User: Which surface of the CMP/dCMP-type deaminase domain-containing protein does this nanobody cover?
Target: MSNENLIEKAKVIVKPKKMRHGFTTADCGCALITDKGNIYLGVSIDTSSSIGFDAEQSAIAAMVTAGEYKIKKIVAVLEDGTVLPPCGRCREFMYQIDKDNIDTDVIVEKDKIVKLKDLLPFPWDEYL
Starting nanobody: QVQLVESGGGLVQPGGSLRLSCAASGFNFDDYFMSWVRQAPGEGFEWVSSIFRDRPLGDGDSAKGRFTTSRDDAKNTLYLQMSNLQPEDTGVYYCATEELLGARVLMTSWGQGTQVTVSS

The predicted pose of the binder on its target:
């Protein structure tokens, strides 16, 4: 599956909605494809009280709910299709779900893919 | 109900061109991702190209740069323009739809396929 295809799937679910207290839901969308070729989607959920979910966390939750854990490729985008790299929490989350995700292809710009290992060179949980 | 009918296949010499058609009905063309998928004899399915609305979404690795996907909304028809065809492009070509169903994307409808044969 091309990068453009996965980016477009992430883009079509971006539907920003204003929430209480000026927080916004669904202003970022994520699409991932698993090693089995299944595609899962997720949107961002902004809240107070340190609860909020990034779009990647929502997509991974859908994947895990379906009993899958291995991510082949992942991307997150804004409404206009601008690609965002994962935040530090999402980098840890992908790795801690399954250690083989260190080899996940992460789209970090429209035309740039890196491996998760290049975004997480010293995974915290390997030093316990 | 979604119906997809491919046509335009045939026998062509290496280096030749073909245009495949996929006549679609039973859905709004703008609401679906559409893909061309092929199967060589004795092989698995290979993704060829996709389109969403009027935006081509790239080609598969083996088709790179040689195939163009387009559509005609007046005829409710998807096209695959194939150029510089080679013997390894031989196979059955299918048109298919993808749907967003909750947090999933699923390939839900397929045509019956059209045969493309590239040989001297």
């Amino acid at each position: 599956m091309s990068n453009e295809n996965l980016i477009e799937k992430a883009k079509v679910i971006v539907k920003p909605k204003k929430m209480r207290h000026g927080f916004t839901t669904a202003d970022c969308g994520c699409a991932l494809i698993t090693d089995k070729g299944n595609i899962y989607l997720g949107v961002s959920i902004d809240t107070s009280s340190s609860i909020g979910f990034d779009a990647e966390q929502s997509a991974i939750a859908a994947m895990v709910t379906a009993g899958e854990y291995k991510i082949k490729k992942i991307v997150a985008v804004l409404e206009d299709g601008t690609v965002l790299p994962p935040c530090g929490r999402c980098r840890e989350f992908m790795y801690q779900i399954d250690k083989d995700n260190i080899d996940t292809d992460v789209i970090v710009e429209k035309d740039k893919i890196v491996k998760l290992k290049d975004l997480l060179p010293f995974p915290w949980d390997e030093y316990l | 109900q979604v119906q997809l009918v491919e046509s335009g296949g045939g026998l062509v010499q290496p280096g030749g061109s073909l245009r495949l058609s996929c006549a679609a009905s039973g859905f709004n063309f703008d609401d679906y991702f559409m893909s061309w998928v092929r199967q060589a004899p004795g092989e698995g399915f290979e993704w060829v190209s996709s389109i969403f609305r009027d935006r081509p979404l790239g080609d598969g690795d083996s088709a790179k740069g040689r195939f163009t996907t387009s559509r005609d909304d007046a005829k409710n028809t998807l096209y695959l323009q194939m150029s510089n065809l080679q013997p390894e492009d031989t196979g059955v070509y299918y048109c298919a739809t993808e749907e967003l169903l909750g947090a999933r994307v699923l390939m839900t409808s397929w045509g019956q396929g059209t045969q493309v044969t590239v040989s001297s």

Advisor: It covers the target's first helix, around Asn5, Glu8, Lys9 and Val12, and a strand running through Ile39, Tyr40 and Leu41. CDR1 and CDR2 meet the helix, while CDR3 pairs with the strand, backbone to backbone. Numbering is sequential along each chain, without an antibody scheme. All structures and binding outcomes here are computed, not measured.

User: What happens with Asn28→Thr and Leu106→Glu in the nanobody?

Advisor: Computed binding stays about level. Neither position, in CDR1 and CDR3 respectively, touches the target steadily before or after. The starting design remains the running best.

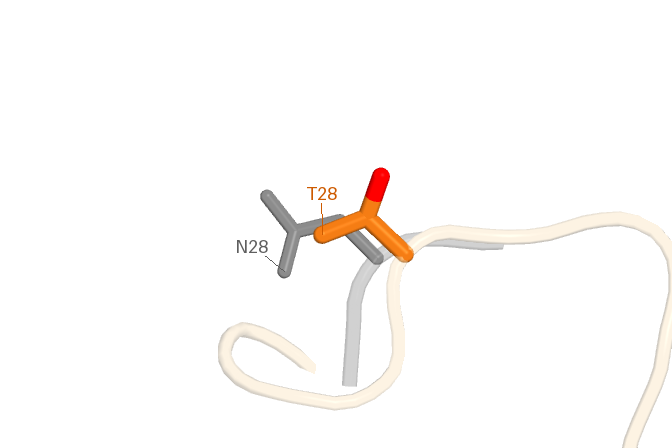
Asn28→Thr, with no target residue near enough to draw; close-ups show old side chains in gray, new ones in orange and target residues in blue. Dashes in these pictures mark polar contacts in a single prediction; some don't hold up in repeat predictions, and the text doesn't count them.

User: What about Phe33→Tyr in CDR1?

Advisor: Computed binding goes down sharply. Phe33 rests against target Glu8, Lys9 and Val12, whereas the mutant cannot be placed reliably. Tyrosine adds only a hydroxyl, so this spot may lack room or a partner for a polar group. Phe33 stays.

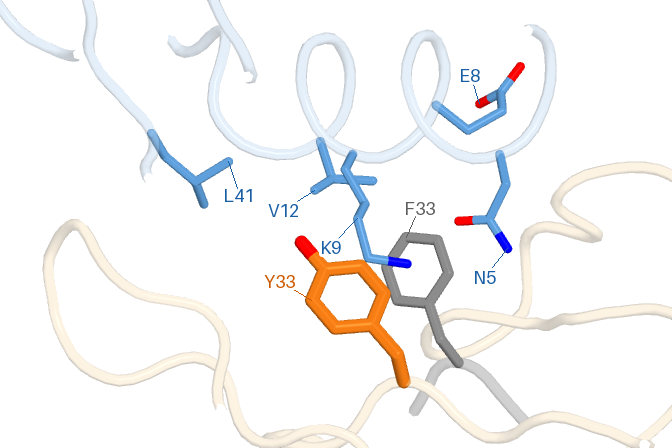
Phe33→Tyr beside target Asn5, Glu8, Lys9, Val12 and Leu41.

User: And Leu57→Pro with Asp59→Val, both in CDR2?

Advisor: This pair sends computed binding up and becomes the running best. Leu57 lies against target Asn5 and Glu8, with a backbone hydrogen bond to Ser2; Pro57 only grazes Glu8. Position 59 has no steady contact either way.

The nanobody shifts: its framework Trp47 trades target Ser2 for Glu4, Asn5 and Glu8, while its Phe33 leaves Glu8 and Lys9. Proline's rigidity, or one less negative charge near an acidic helix, might favor this seating, but the changes cannot be separated.

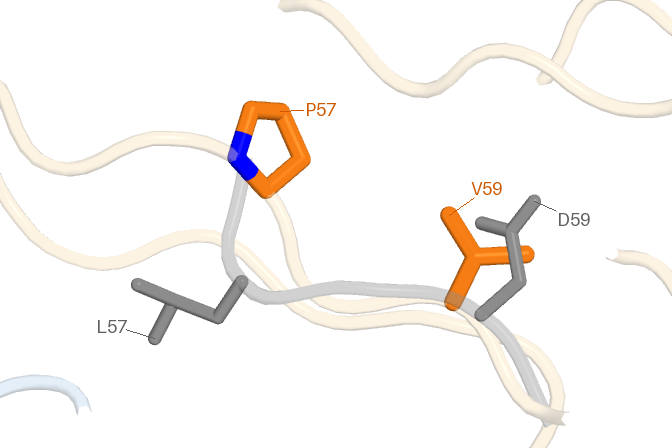
Leu57→Pro and Asp59→Val, with the old binder laid onto the new pose and no target residue near enough to draw.

User: How does Pro56→Met with Glu98→Ala fare?

Advisor: Computed binding falls a long way, and neither change is kept. Pro56 in CDR2 only brushes target Glu8, while Glu98 in CDR3 forms a salt bridge with target Lys9. The mutant has no dependable pose. Losing the bridge is a plausible cause, though losing proline's stiffness could also matter.

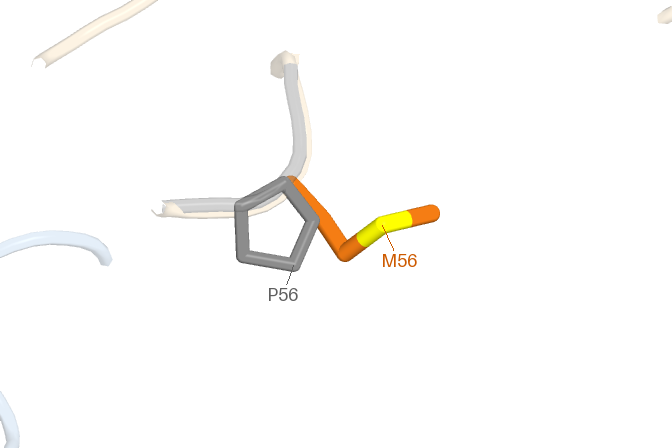
Pro56→Met, laid onto the earlier design's pose, with no target residue near enough to draw.

User: What does Glu98→Gln do alone?

Advisor: It takes computed binding far down, leaving the placement uncertain. Glutamine has nearly glutamate's shape and can hydrogen-bond, but is neutral. This suggests that target Lys9 needs a negative partner, which would also fit the alanine mutant. Glu98 is retained.

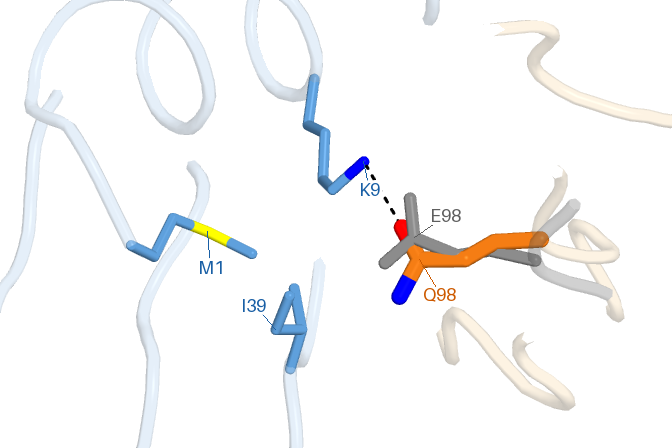
Glu98→Gln near target Met1, Lys9 and Ile39.

User: What about Arg104→Ser and Val105→Ala in CDR3?

Advisor: Computed binding drops steeply, so both are discarded. Arg104 hydrogen-bonds to target Asn38 and lies against it and Tyr40. Val105 nestles among target Lys9, Ile39 and Leu41, pairing with Ile39's backbone. No reliable pose emerges for the mutant. Smaller side chains probably leave the strand poorly covered, though either change could be responsible.

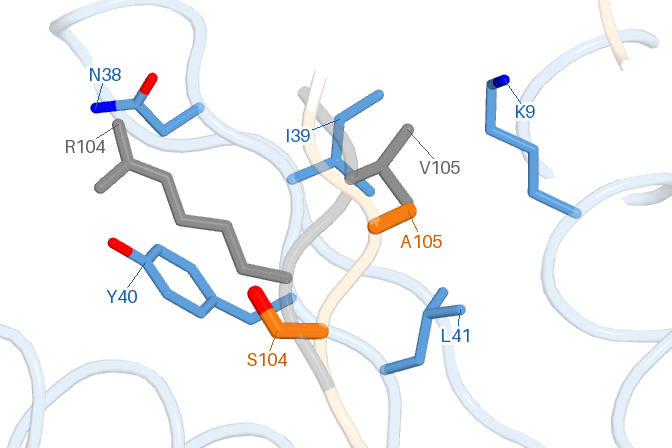
Arg104→Ser and Val105→Ala beside target Lys9, Asn38, Ile39, Tyr40 and Leu41.

User: And Phe52→Tyr with Pro57→His in CDR2?

Advisor: Down goes computed binding, by a wide margin. In the running best, which stands, Phe52 covers target Val12 and Pro57 skims Glu8; the mutant's position is unresolved. A hydroxyl may suit the nonpolar valine patch poorly, or the loop may depend on proline's shape.

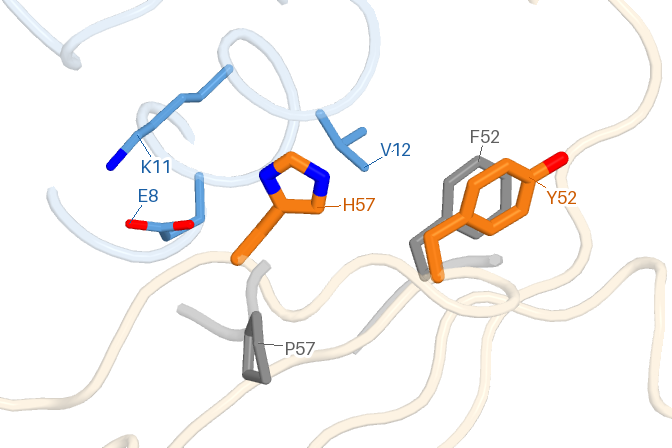
Phe52→Tyr and Pro57→His near target Glu8, Lys11 and Val12.

User: How about Phe33→Ile with Pro57→Phe?

Advisor: Computed binding goes down heavily, and the pair is dropped. Phe33's contact with target Val12 and Pro57's light touch on Glu8 give way to an uncertain pose. Branched isoleucine may not substitute for a flat ring, but replacing the proline could equally be the cause.

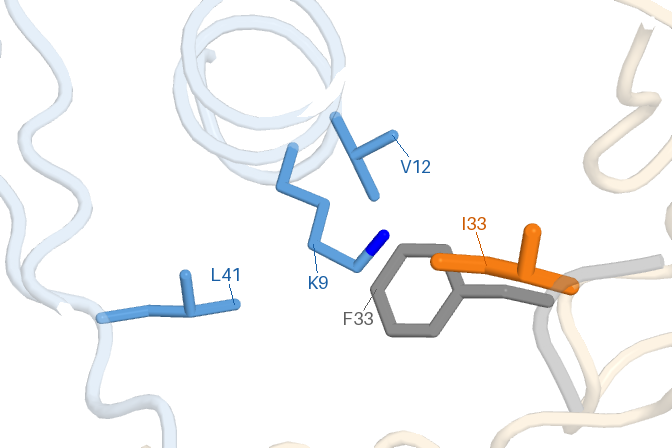
Phe33→Ile beside target Lys9, Val12 and Leu41.

User: What comes of Ser50→His and Phe52→Trp in CDR2?

Advisor: The result is a large fall in computed binding, so neither carries forward. Ser50 hardly reaches target Glu8, whereas His50 presses on Glu8 and Val12. Trp52 keeps phenylalanine's contact with Val12. However, nanobody Gly58 loses its backbone hydrogen bond to target Glu8. The larger rings may crowd the loop; added contact need not mean a better fit.

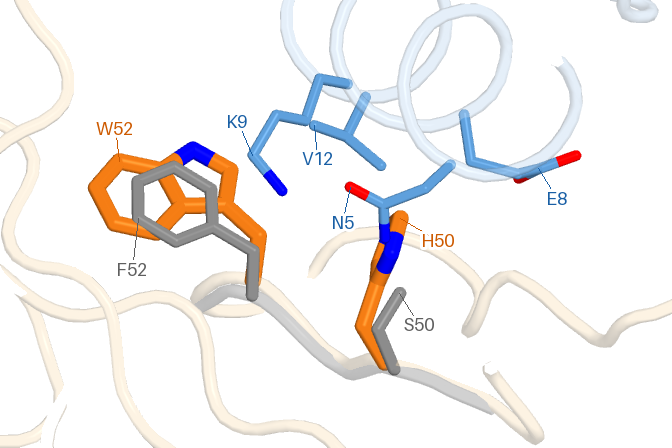
Ser50→His and Phe52→Trp beside target Asn5, Glu8, Lys9 and Val12.

User: And Arg55→Phe in CDR2 with Leu100→Ile in CDR3?

Advisor: Computed binding goes down, leaving the running best in place. Arg55 rests on target Val12, hydrogen-bonds to the backbone of Val12 and Val14, and forms a salt bridge with Glu79. Phe55 keeps only the packing. Either residue at 100 just grazes target Leu41.

Nanobody Phe33 regains target Glu8 and Lys9, but Gly58 and Arg104 lose their hydrogen bonds to target Glu8 and Asn38. The missing polar contacts are the likeliest explanation, although neither change is isolated.

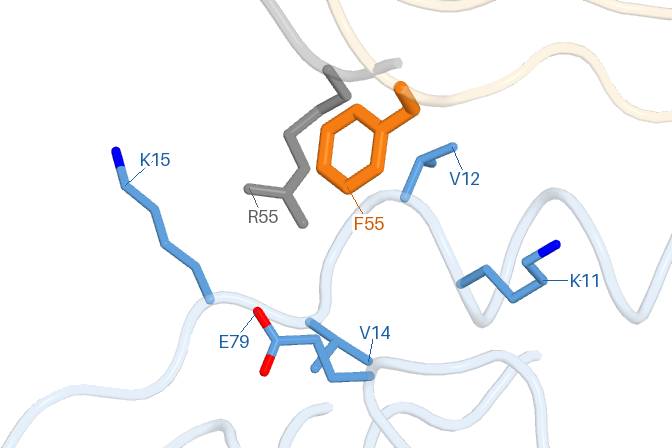
Arg55→Phe near target Lys11, Val12, Val14, Lys15 and Glu79.

User: What does Met107→Ala in CDR3 do?

Advisor: Computed binding goes up, making this mutant the running best. Neither side chain contacts the target steadily, but nanobody Phe33 now packs against target Lys9, and Leu100 settles onto target Leu41. Removing bulk may let CDR3 sit more snugly.

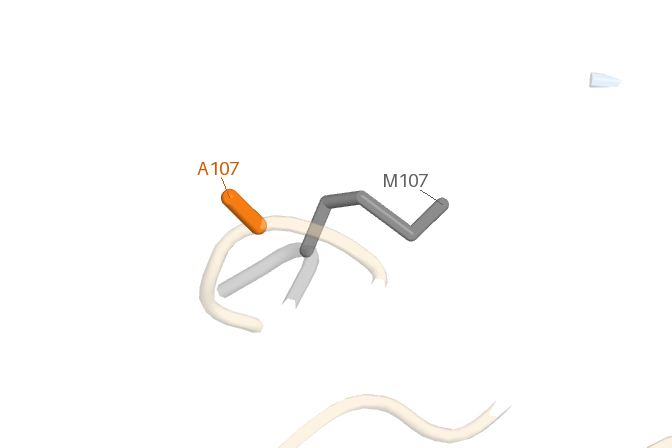
Met107→Ala, with no target residue near enough to draw.

User: What about Arg55→Met with Arg104→Trp?

Advisor: They pull computed binding far down and are set aside. Arg55 packs against target Val12 and bonds to Val14's backbone, while Arg104 lies on target Tyr40 and bonds to Asn38. The mutant finds no convincing pose. Both replacements offer nonpolar surface, but presumably cannot reproduce arginine's far-reaching hydrogen bonds.

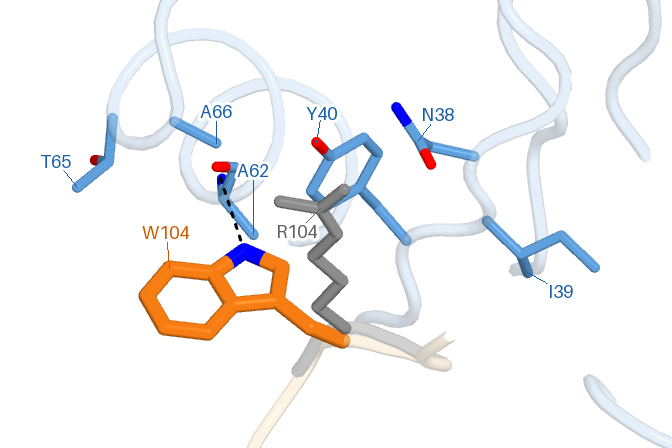
Arg104→Trp near target Asn38, Ile39, Tyr40, Ala62, Thr65 and Ala66.

User: And Phe52→Asn with Arg55→Tyr?

Advisor: Computed binding sinks a long way, so the running best holds. Both original residues cover target Val12, and Arg55 also bonds to Val14's backbone; the mutant has no trustworthy placement. Asparagine is small and polar, and tyrosine lacks arginine's charge and flexibility, so either could undo this patch.

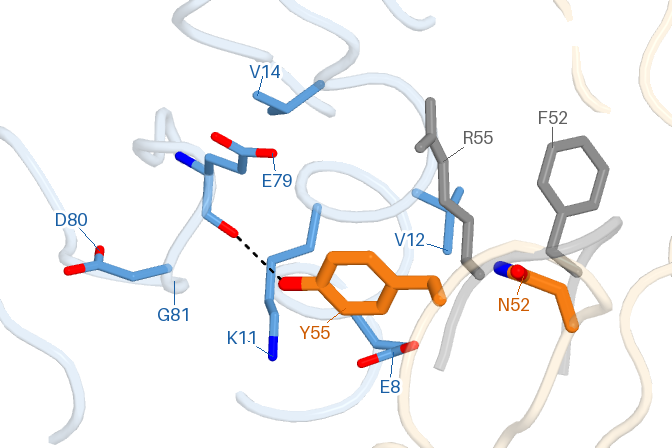
Phe52→Asn and Arg55→Tyr near target Glu8, Lys11, Val12, Val14 and Glu79.

User: How do Asn28→Thr and Leu106→Glu fare on the current running best?

Advisor: This time computed binding goes up, and both join the running best. Neither position makes steady target contact before or after, so the contacts do not explain it. The pair is neutral on the starting design, suggesting that its effect depends on the other changes.

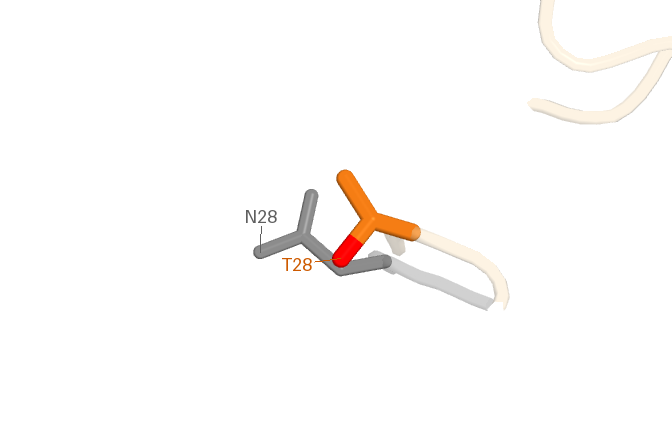
Asn28→Thr, with no target residue near enough to draw.

User: What about Glu98→Met with Arg104→Leu?

Advisor: Computed binding goes down markedly, and neither is adopted. Glu98 pairs with target Lys9, and Arg104 engages target Asn38 and Tyr40; the mutant cannot be positioned with confidence. Nonpolar replacements can supply neither the salt bridge nor the side-chain hydrogen bond. Losing Glu98's charge might suffice, judging by the glutamine mutant.

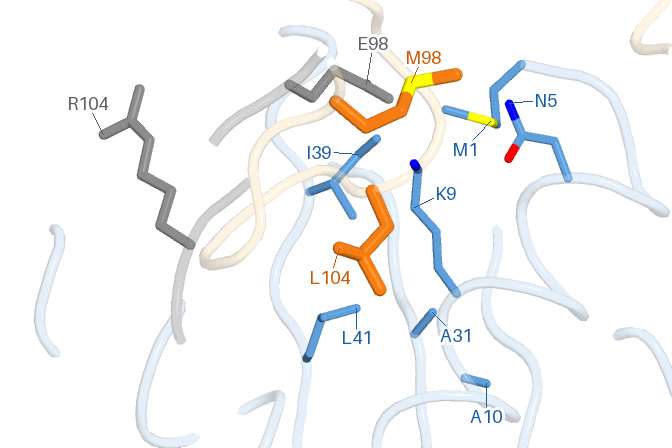
Glu98→Met and Arg104→Leu, laid onto the earlier design's pose, with target residues including Lys9, Ile39 and Leu41.

User: Which design is best overall?

Advisor: The one carrying Asn28→Thr, Leu57→Pro, Asp59→Val, Leu106→Glu and Met107→Ala. Its computed binding is far above the start's, and its interface is confidently predicted.
Final nanobody: QVQLVESGGGLVQPGGSLRLSCAASGFTFDDYFMSWVRQAPGEGFEWVSSIFRDRPPGVGDSAKGRFTTSRDDAKNTLYLQMSNLQPEDTGVYYCATEELLGARVEATSWGQGTQVTVSS

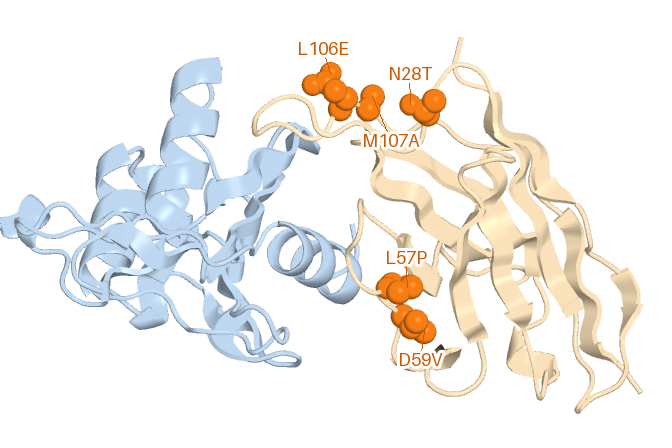
The whole final complex, with the target pale blue, the binder pale orange and side chains differing from the start as orange spheres.

User: What does this target want from a binder?

Advisor: On the helix, the predictions favor a negative charge at nanobody position 98 for target Lys9, and phenylalanines at 33 and 52 over target Val12. Nanobody Trp47 covers target Glu4, Asn5 and Glu8, while Arg55 reaches target Val14's backbone and Glu79.

Along the strand, they favor nanobody Ala103 and Val105 pairing with the backbone of target Leu41 and Ile39, nonpolar Leu100 and Val105 for packing, and Arg104 against target Asn38 and Tyr40. The gains come from positions with little or no final contact, including a small residue at 107.

They argue most directly against neutralizing Glu98 or adding a hydroxyl to Phe33. On the less certain evidence of paired changes, they also disfavor replacing Arg55, Pro57 or Arg104, shrinking Val105, and crowding positions 50 and 52 with larger rings.